The target was a sensor histidine kinase/response regulator from Pacificimonas: MRVLFIEDDDLNRRIVEDMLRVGGADMVGASDAGEGLRIFGEDRFDVVLVDLRMPAVDGFETMKRIRQWDDERRNVPLIVVTADTGERIDDECRAAGADAILLKPVAMRELFEVIADLVVSNPRPPAPPAA

The starting antibody Fv, with heavy (HC) and light (LC) chains each numbered sequentially, was: VH: EVQLVESGGGLVQPGGSLRLSCAASGFTFSDFDMHWVRQAPGKGLEWVAYIYANEGSIYYADSVKGRFTISADTSKNTAYLQMNSLRAEDTAVYYCARGPAGPPRSGAYFRYWGQGTLVTVSS VL: DIQMTQSPSSLSASVGDRVTITCRASQSIVYWLAWYQQKPGKAPKLLIYSANRLRSGVPSRFSGSRSGTDFTLTISSLQPEDFATYYCQQNRRYPLTFGQGTKVEIK

The predicted pose of the binder on its target:
Amino acid sequence: MRVLFIEDDDLNRRIVEDMLRVGGADMVGASDAGEGLRIFGEDRFDVVLVDLRMPAVDGFETMKRIRQWDDERRNVPLIVVTADTGERIDDECRAAGADAILLKPVAMRELFEVIADLVVSNPRPPAPPAA
Amino acid sequence: EVQLVESGGGLVQPGGSLRLSCAASGFTFSDFDMHWVRQAPGKGLEWVAYIYANEGSIYYADSVKGRFTISADTSKNTAYLQMNSLRAEDTAVYYCARGPAGPPRSGAYFRYWGQGTLVTVSS
Amino acid sequence: DIQMTQSPSSLSASVGDRVTITCRASQSIVYWLAWYQQKPGKAPKLLIYSANRLRSGVPSRFSGSRSGTDFTLTISSLQPEDFATYYCQQNRRYPLTFGQGTKVEIK
């Protein structure tokens, strides 16, 4: 299991990496959207975790760019990890192409339940190609 | 503000047909899933069908497949439910409801509902 | 299909009581569960989405929780306007399915 986590806070990246390692998953971290999208284009991942609040290119735009990828990677499971709450955030994440939203602080059990649901049990319909 | 108004309900004989309309306002119609949910008198809620007009995505409950057709006219901001081969068990209040924005990546929960229109199927 | 088993089917309570309603999914739906309130002759009204997220404008006496496939709606101090029928709904997989409902009546 290979995971990409796009998160600008070094501590948050390490905490999630340690959780994933305990569960037997390999994580690649990216400190911003540009680095994350470059890594995404060079490799294959089973799931991508995205923080919403990042400088320059935020998590919403990052997800939109992933959903417009020119091959099957546009369909990768996308999980938002955020401290933000409310129904507007939920709507905006879903519109950007998120499959799930996890609130910080991330609980290890919930993280693995969502990953297993999205990757193994219930593949999502493909996003449409960019127009 | 967001408004959904159903119309077209009425009394119809078994085997008959009826067309329901859901007129929508206050949002970009094609950006959202539109759903029909029904409730038989004194009973619970049953999901019927959805349409996502932007991509033409459609899905039906097994109980209505082959008999009901959901459609949309985006120029009128209106969803339709054509009900054919009606049975007594189709008797219900039919609600339209608005699902989430964007493609239907997960199932919907409903922030906005119409007031419902009653369909009675009786000989 | 995912079946939602809601309990109790009805309950009687007094203003000020703590009320708990349970909904059980026949398979995992993770957190994809909503709660609705419905009064006679009215459309359902969304209270809670994503198991424990309160809709804007819903009083804070309403809360939701999850333990595995068991979901709970709690009204911490029942008010006169809370006498209604409550439904859970899973939104993980199509067909979308609802619990059978719980009628909350005045004692």
């Amino acid at each position: 299991m290979r995971v990409l986590f796009i998160e600008d806070d070094d501590l948050n990246r390490r905490i999630v990496e340690d959780m994933l390692r305990v569960g037997g998953a390999d994580m690649v971290g990216a400190s911003d959207a540009g680095e994350g999208l470059r890594i995404f284009g060079e490799d294959r991942f089973d799931v991508v975790l995205v923080d919403l609040r990042m400088p320059a290119v935020d998590g919403f735009e990052t997800m939109k760019r992933i959903r417009q990828w020119d091959d099957e990677r546009r369909n990768v499971p996308l999980i938002v990890v955020t401290a933000d709450t409310g129904e507007r955030i939920d709507d905006e994440c879903r519109a950007a192409g998120a499959d799930a939203i996890l609130l910080k602080p991330v609980a290890m059990r919930e993280l693995f339940e969502v990953i297993a649901d999205l990757v193994v049990s219930n593949p999502r319909p493909p996003a449409p190609p960019a127009a | 503000e967001v408004q959904l108004v159903e119309s077209g309900g009425g009394l119809v004989q078994p085997g008959g047909s009826l067309r329901l309309s859901c007129a929508a306002s206050g949002f970009t119609f094609s950006d959202f899933d539109m759903h029909w949910v029904r409730q038989a008198p004194g009973k619970g809620l049953e999901w019927v069908a959805y349409i996502y007009a932007n991509e033409g995505s459609i899905y039906y409950a097994d109980s209505v497949k082959g008999r009901f057709t959901i459609s949309a006219d985006t120029s009128k901001n209106t969803a339709y439910l054509q009900m054919n081969s009606l049975r007594a068990e189709d008797t219900a209040v039919y609600y339209c409801a608005r699902g989430p924005a964007g493609p239907p990546r997960s199932g919907a929960y409903f922030r906005y509902w119409g007031q419902g229109t009653l369909v009675t199927v009786s000989s | 299909d995912i079946q939602m088993t809601q309990s109790p089917s009805s309950l009687s309570a007094s203003v000020g009581d703590r009320v708990t309603i349970t909904c059980r999914a026949s398979q995992s739906i993770v957190y994809w569960l909503a709660w609705y309130q419905q009064k006679p002759g009215k459309a359902p009204k969304l209270l809670i989405y994503s198991a424990n997220r309160l809709r804007s404008g819903v009083p804070s006496r309403f809360s939701g929780s999850r333990s595995g496939t068991d979901f709970t709606l709690t009204i911490s101090s029942l008010q006169p306007e809370d006498f209604a029928t409550y439904y859970c709904q899973q939104n993980r997989r199509y067909p979308l399915t609802f619990g059978q409902g719980t009628k909350v009546e005045i004692k």

All structures and binding changes described here were predicted by a computational model, not observed.

For HC R105Y + LC V30E, the model predicted severely impaired binding to the target. HC Arg105 had formed a salt bridge with target Asp99, and LC Val30 had rested against target Asp117. The variant could not be placed reliably, but a new carboxylate beside that Asp117 was a plausible liability. The starting design remained the running best.

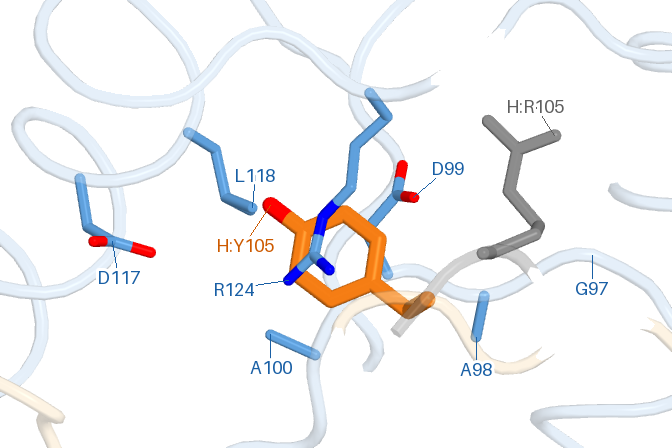
HC R105Y overlaid on the earlier pose, with the old side chain gray, the new one orange, and target residues including Gly97, Asp99 and Arg124 blue. Each close-up shows one of several predicted models, with close polar atoms joined by dashes; the discussion ignores those that don't recur across predictions.

For the binder carrying HC S106L + HC Y109R + LC Y31I, predicted association was disfavored relative to the running best. The pose shifted, and HC Leu106 reached target Asp117 and Asn122. HC Arg109 replaced a hydrogen bond to target Asp90 with a salt bridge but brought its charge near target Arg94, while LC Ile31 lost the tyrosine's hydrogen bond to the target Ile101 backbone. Either cost could have outweighed the gains.

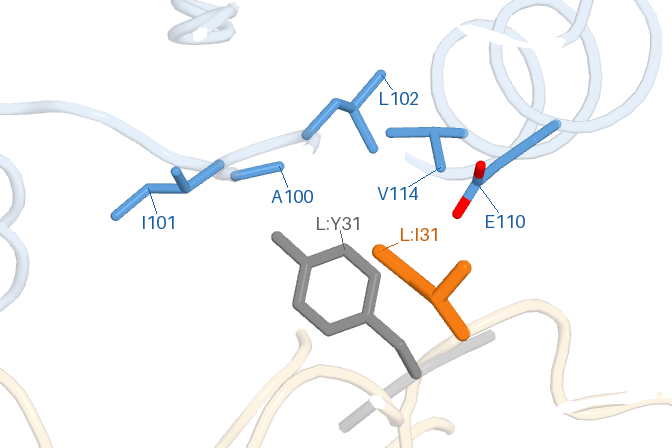
LC Y31I beside target Ile101, Glu110 and Val114.

By the model's reckoning, the HC E55R + P100D + S106T + A108V variant was a much weaker binder than the running best. HC Pro100 and HC Ser106 had engaged target Arg94, and HC Glu55 had touched target Pro128. No dependable structure emerged, so crowding around that arginine by the β-branched replacements was only a guess.

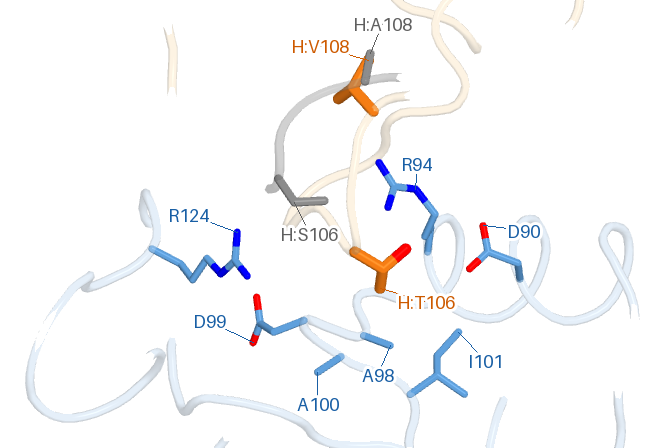
HC S106T + A108V overlaid on the earlier pose, near target Asp90, Arg94 and Asp99.

With HC P100S + S106R + A108Q, predicted affinity improved, and this became the running best. Where the serine had hydrogen-bonded to target Arg94, HC Arg106 did so through its backbone, while its long side chain paired with target Asp117, lay against Leu118 and hydrogen-bonded to Ser121. HC Ser100 stayed against target Arg94, which HC Gln108 only grazed.

Target Asp91 also gained a salt bridge from HC Arg98 and a backbone hydrogen bond from HC Ala101, while HC Arg105 let go of target Arg67 and Gly97. Removing the proline may have let the loop resettle, though no single edit could be credited.

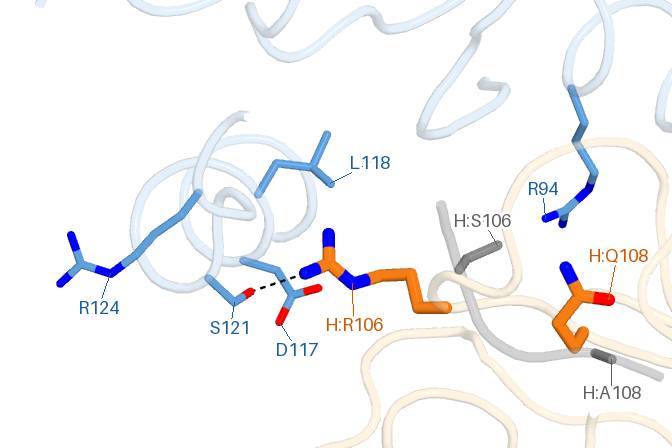
HC S106R + A108Q with target Arg94, Asp117, Leu118 and Ser121.

The computed effect of HC R98N + HC R106P + LC Y31F + LC R92T on binding was strongly detrimental. HC Asn98 lost the salt bridge to target Asp91, and HC Pro106 and LC Thr92 gave up those to target Asp117, contacting target Asn122 instead. LC Phe31 kept its packing but had no hydroxyl for the target Ile101 backbone. Stripping cationic partners from an acidic surface probably accounted for much of the loss.

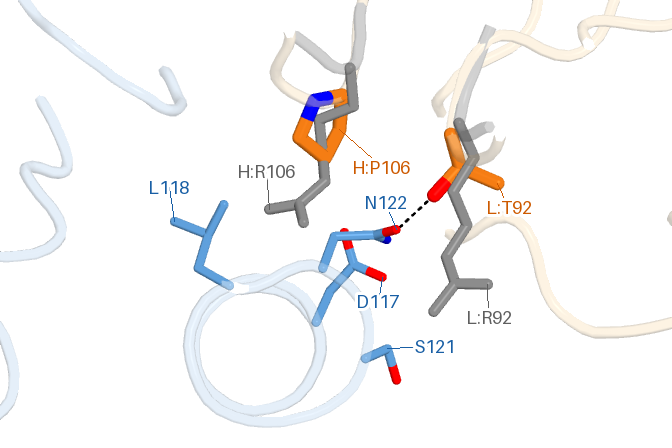
HC R106P + LC R92T with target Asp117, Leu118, Ser121 and Asn122.

HC Y52F + HC R105P + LC Y94F made predicted binding weaker. Neither aromatic position had a stable target contact before or after, and the proline removed only a glancing touch on target Pro123. These sites did not explain the result, though elsewhere HC Ala101 came away from target Asp91.

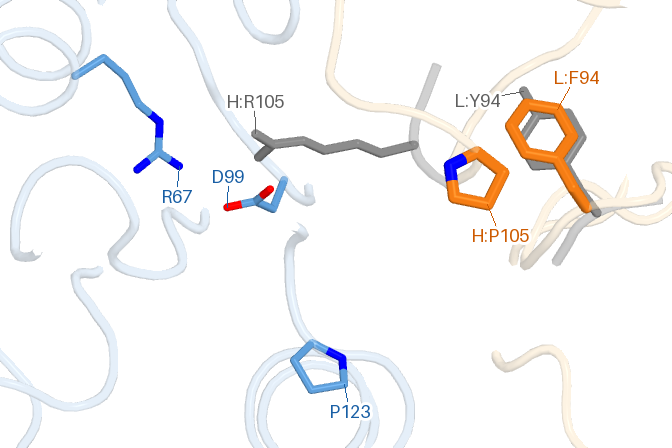
HC R105P + LC Y94F with target Arg67, Asp99 and Pro123.

For HC Y52N + R106L + Q108D, the model returned impaired binding. HC Asp108 formed salt bridges with target Arg124 and Arg94, and HC Asn52 stayed out of contact. HC Leu106, however, abandoned the arginine's hold on target Asp117, Leu118 and Ser121 to lie against target Arg94 and Asp99, and HC Arg98 and HC Ala101 released target Asp91. The new ion pairs apparently did not repay those losses.

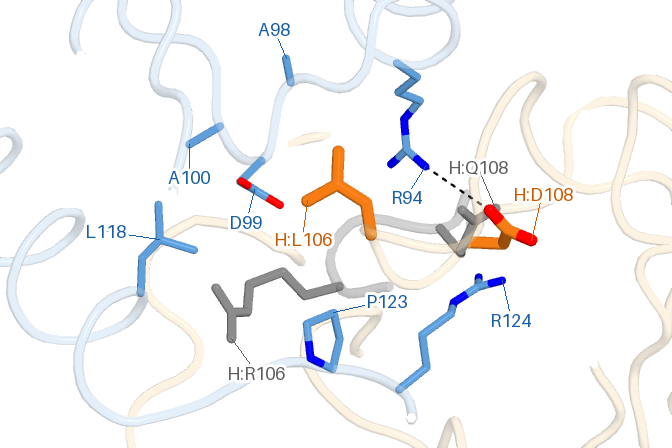
HC R106L + Q108D with target Arg94, Asp99, Leu118 and Arg124.

For the binder carrying HC S57R + P104M + R105P + R111G, modelled association was favored over the running best, and these edits were carried forward. HC Arg57 made a new hydrogen bond to the target Pro126 backbone, HC Pro105 settled against target Pro125, and HC Met104 brushed target Asp99 and Arg124.

HC Gly111 surrendered salt bridges to target Glu87 and Asp91, but LC Arg55 picked up the former and HC Phe32 leaned on the latter. The gain plausibly came from engaging the target's proline-rich tail while keeping those acids partnered. HC R105P had also appeared in a losing variant, so its own contribution was unclear.

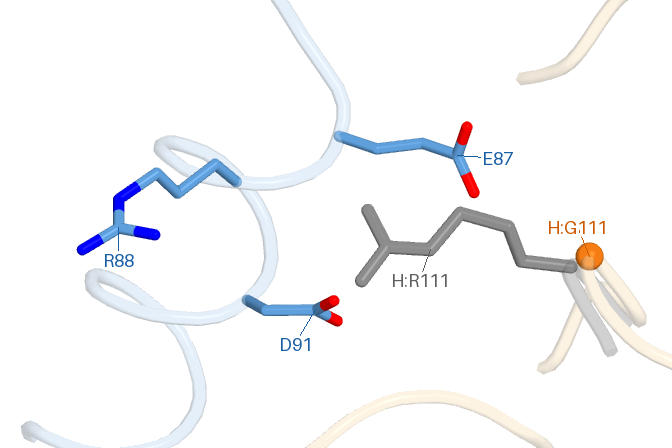
HC R111G beside target Glu87, Arg88 and Asp91.

By the model's reckoning, HC A101W + HC R106T + HC G107Q + LC W32H gave a far weaker binder than the running best. The backbone of HC Ala101 had hydrogen-bonded to target Asp91, and those of HC Arg106 and HC Gly107 to target Arg94, whereas LC Trp32 had made only light contact. The variant had no trustworthy pose, but bulk at the alanine and glycine may have prevented that close approach.

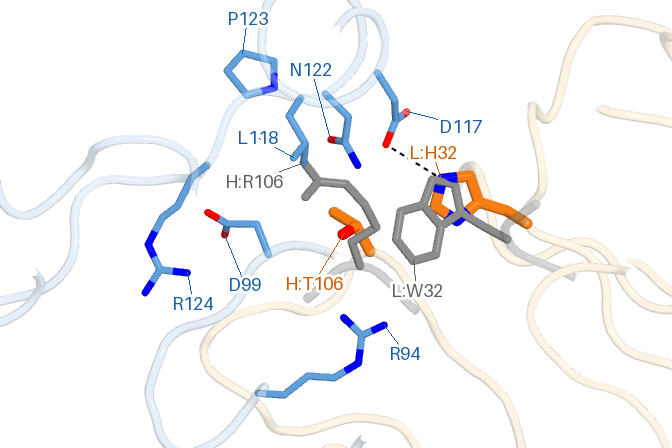
HC R106T + LC W32H with target Arg94, Asp117, Leu118 and Asn122.

With HC F32Y + E55A + S100P + Y109E, computed affinity diminished versus the running best. HC Glu109 paired with target Arg94 but gave up the tyrosine's packing against target Glu87 and Asp90 and its hydrogen bond to the latter. HC Tyr32 and HC Ala101 lost touch with target Asp91, while HC Ala55 and HC Pro100 preserved the earlier packing. A salt bridge seemed a poor exchange for coverage of this acidic helix.

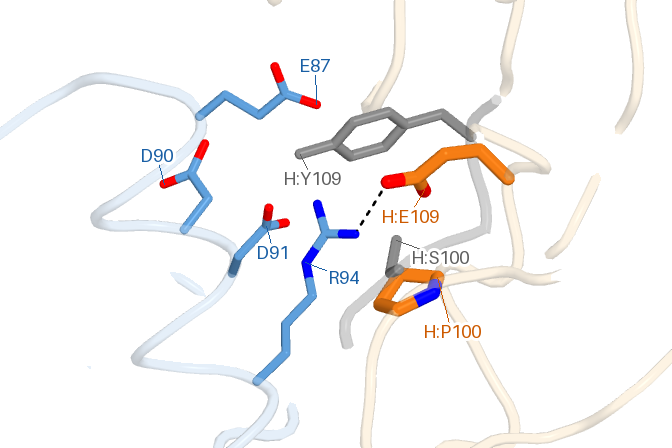
HC Y109E + S100P with target Glu87, Asp90, Asp91 and Arg94.

The predicted effect of HC Y52N + HC E55D + HC R106L + LC P95V on binding was highly detrimental. HC Leu106 kept the backbone hydrogen bond to target Arg94 but lost target Leu118 and Asn122. The shorter HC Asp55 no longer reached target Pro128, and HC Arg57 lost its bond to target Pro126, suggesting a loosened tail. The other edited positions had no lasting contact before or after, so any effect there was presumably indirect.

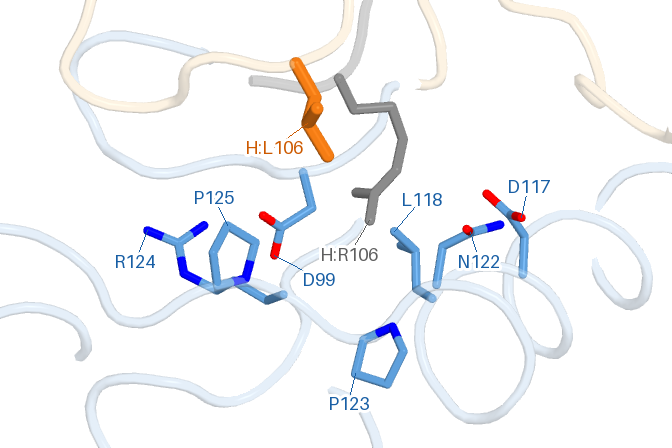
HC R106L near target Asp117, Leu118, Asn122 and Arg124.

HC S100T + HC G107D + HC Y109V + LC R53S weakened binding in the model. HC Thr100 stayed against target Arg94, and HC Asp107 replaced the glycine's backbone bond to it with a salt bridge. But HC Val109 left target Glu87 and Asp90, LC Ser53 lacked the arginine's reach to target Ile101 and Leu103, and HC Ala101 slipped from target Asp91. Again, an acid facing target Arg94 appeared not to offset losses nearby.

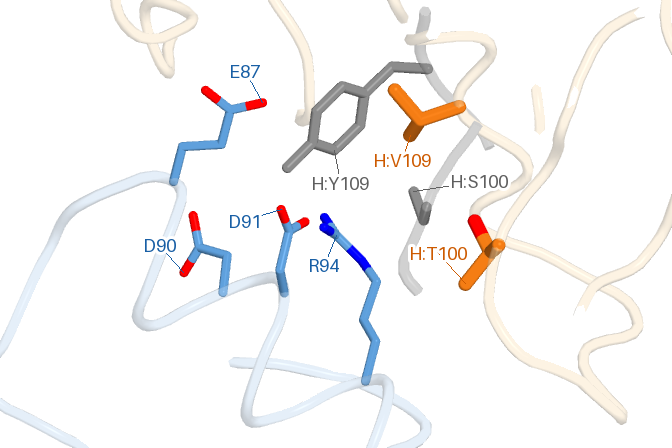
HC Y109V + S100T with target Glu87, Asp90, Asp91 and Arg94.

Model output for HC G107K + HC Y112H + LC Y31D + LC R93M indicated greatly impaired binding. HC Gly107 had hydrogen-bonded to target Arg94, LC Tyr31 to target Ile101 and LC Arg93 to target Ser121, while HC Tyr112 was peripheral. Without a credible pose the cause stayed uncertain, although LC Asp31 would have put negative charge where the ring had lain against target Glu110 and Val114.

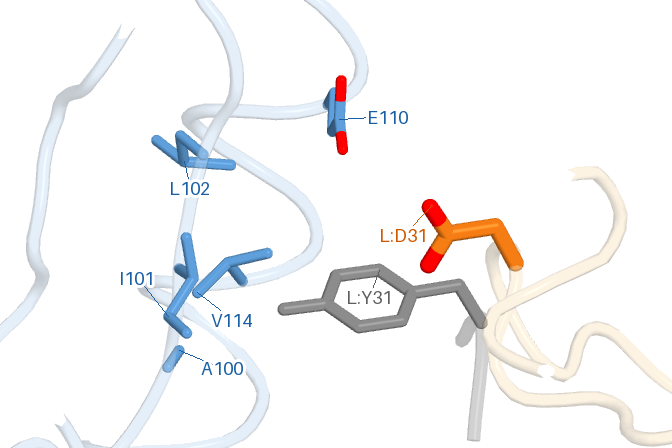
LC Y31D beside target Ile101, Leu102, Glu110 and Val114.

For the binder carrying HC F32S + HC Y109D + LC R92E + LC R93L, association was predicted to be disfavored relative to the running best. HC Ser32 and HC Asp109 lost the rings' contacts with the acidic helix, and LC Leu93 traded a hydrogen bond to the target Ser121 backbone for packing against target Asn122. LC Glu92 hydrogen-bonded to that asparagine but turned the salt bridge with target Asp117 into a likely repulsion.

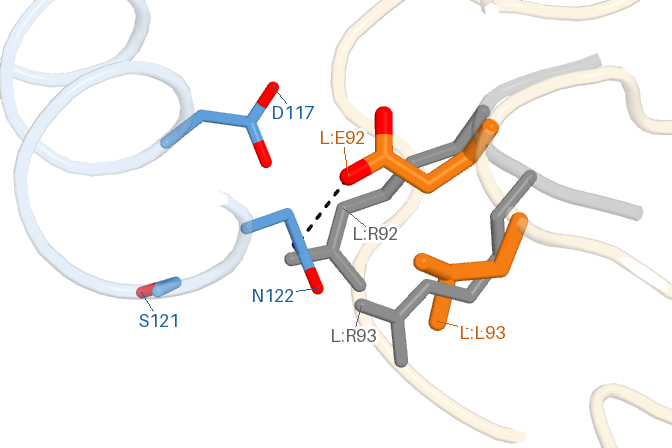
LC R92E + R93L with target Asp117, Ser121 and Asn122.

By the model's reckoning, the HC D33N + R106H variant was a stronger binder than the running best, and replaced it. HC His106 kept the backbone bond to target Arg94 and gave up target Leu118, instead resting against target Asn122 and hydrogen-bonding to it, where the arginine had bonded to its backbone. HC residue 33 made no stable contact in either form. A compact polar ring may have suited the asparagine, or removing a negative charge may have helped near an acidic surface, but the edits were not tested apart.

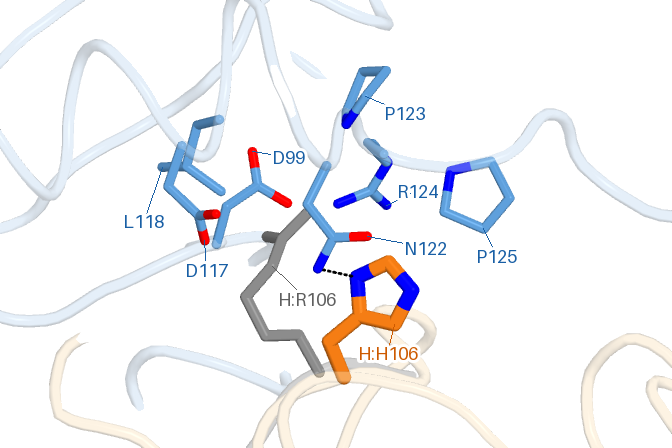
HC R106H near target Asp117, Leu118, Asn122 and Pro123.

That variant was the best overall, with a confidently modelled interface and far better predicted binding than the start. It carried HC D33N + S57R + P100S + P104M + R105P + S106H + A108Q + R111G, with the light chain unchanged: VH: EVQLVESGGGLVQPGGSLRLSCAASGFTFSDFNMHWVRQAPGKGLEWVAYIYANEGRIYYADSVKGRFTISADTSKNTAYLQMNSLRAEDTAVYYCARGSAGPMPHGQYFGYWGQGTLVTVSS VL: DIQMTQSPSSLSASVGDRVTITCRASQSIVYWLAWYQQKPGKAPKLLIYSANRLRSGVPSRFSGSRSGTDFTLTISSLQPEDFATYYCQQNRRYPLTFGQGTKVEIK

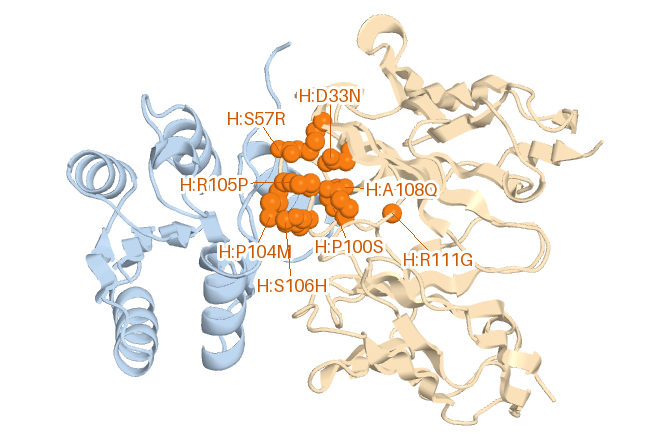
The final complex, with the target pale blue, the binder pale orange and side chains that differ from the start as orange spheres.

The predictions favored a binder that met the target's acids with well-placed arginines: HC Arg98 at target Asp91, LC Arg55 at target Glu87, LC Arg66 at target Glu113 and LC Arg92 at target Asp117. They favored tyrosine at HC 109, against target Glu87 and Asp90, and at LC 31, against target Glu110. Small residues at HC 101 and 107 seemed to let the loop backbone approach target Asp91 and Arg94. HC 106 did best as histidine or arginine, polar and long enough to reach target Ser121 or Asn122, while HC Arg57, HC Met104 and HC Pro105 lined the target's tail.

The changes to avoid, on these predictions, were acids at LC 30, 31 or 92, replacement of either tyrosine, added bulk at HC 101 or 107, and leucine, threonine or proline at HC 106. Because every variant combined edits, these were trends rather than isolated effects. A recurring one was that a new salt bridge did not rescue predicted binding once HC Ala101 had lost its hold on target Asp91.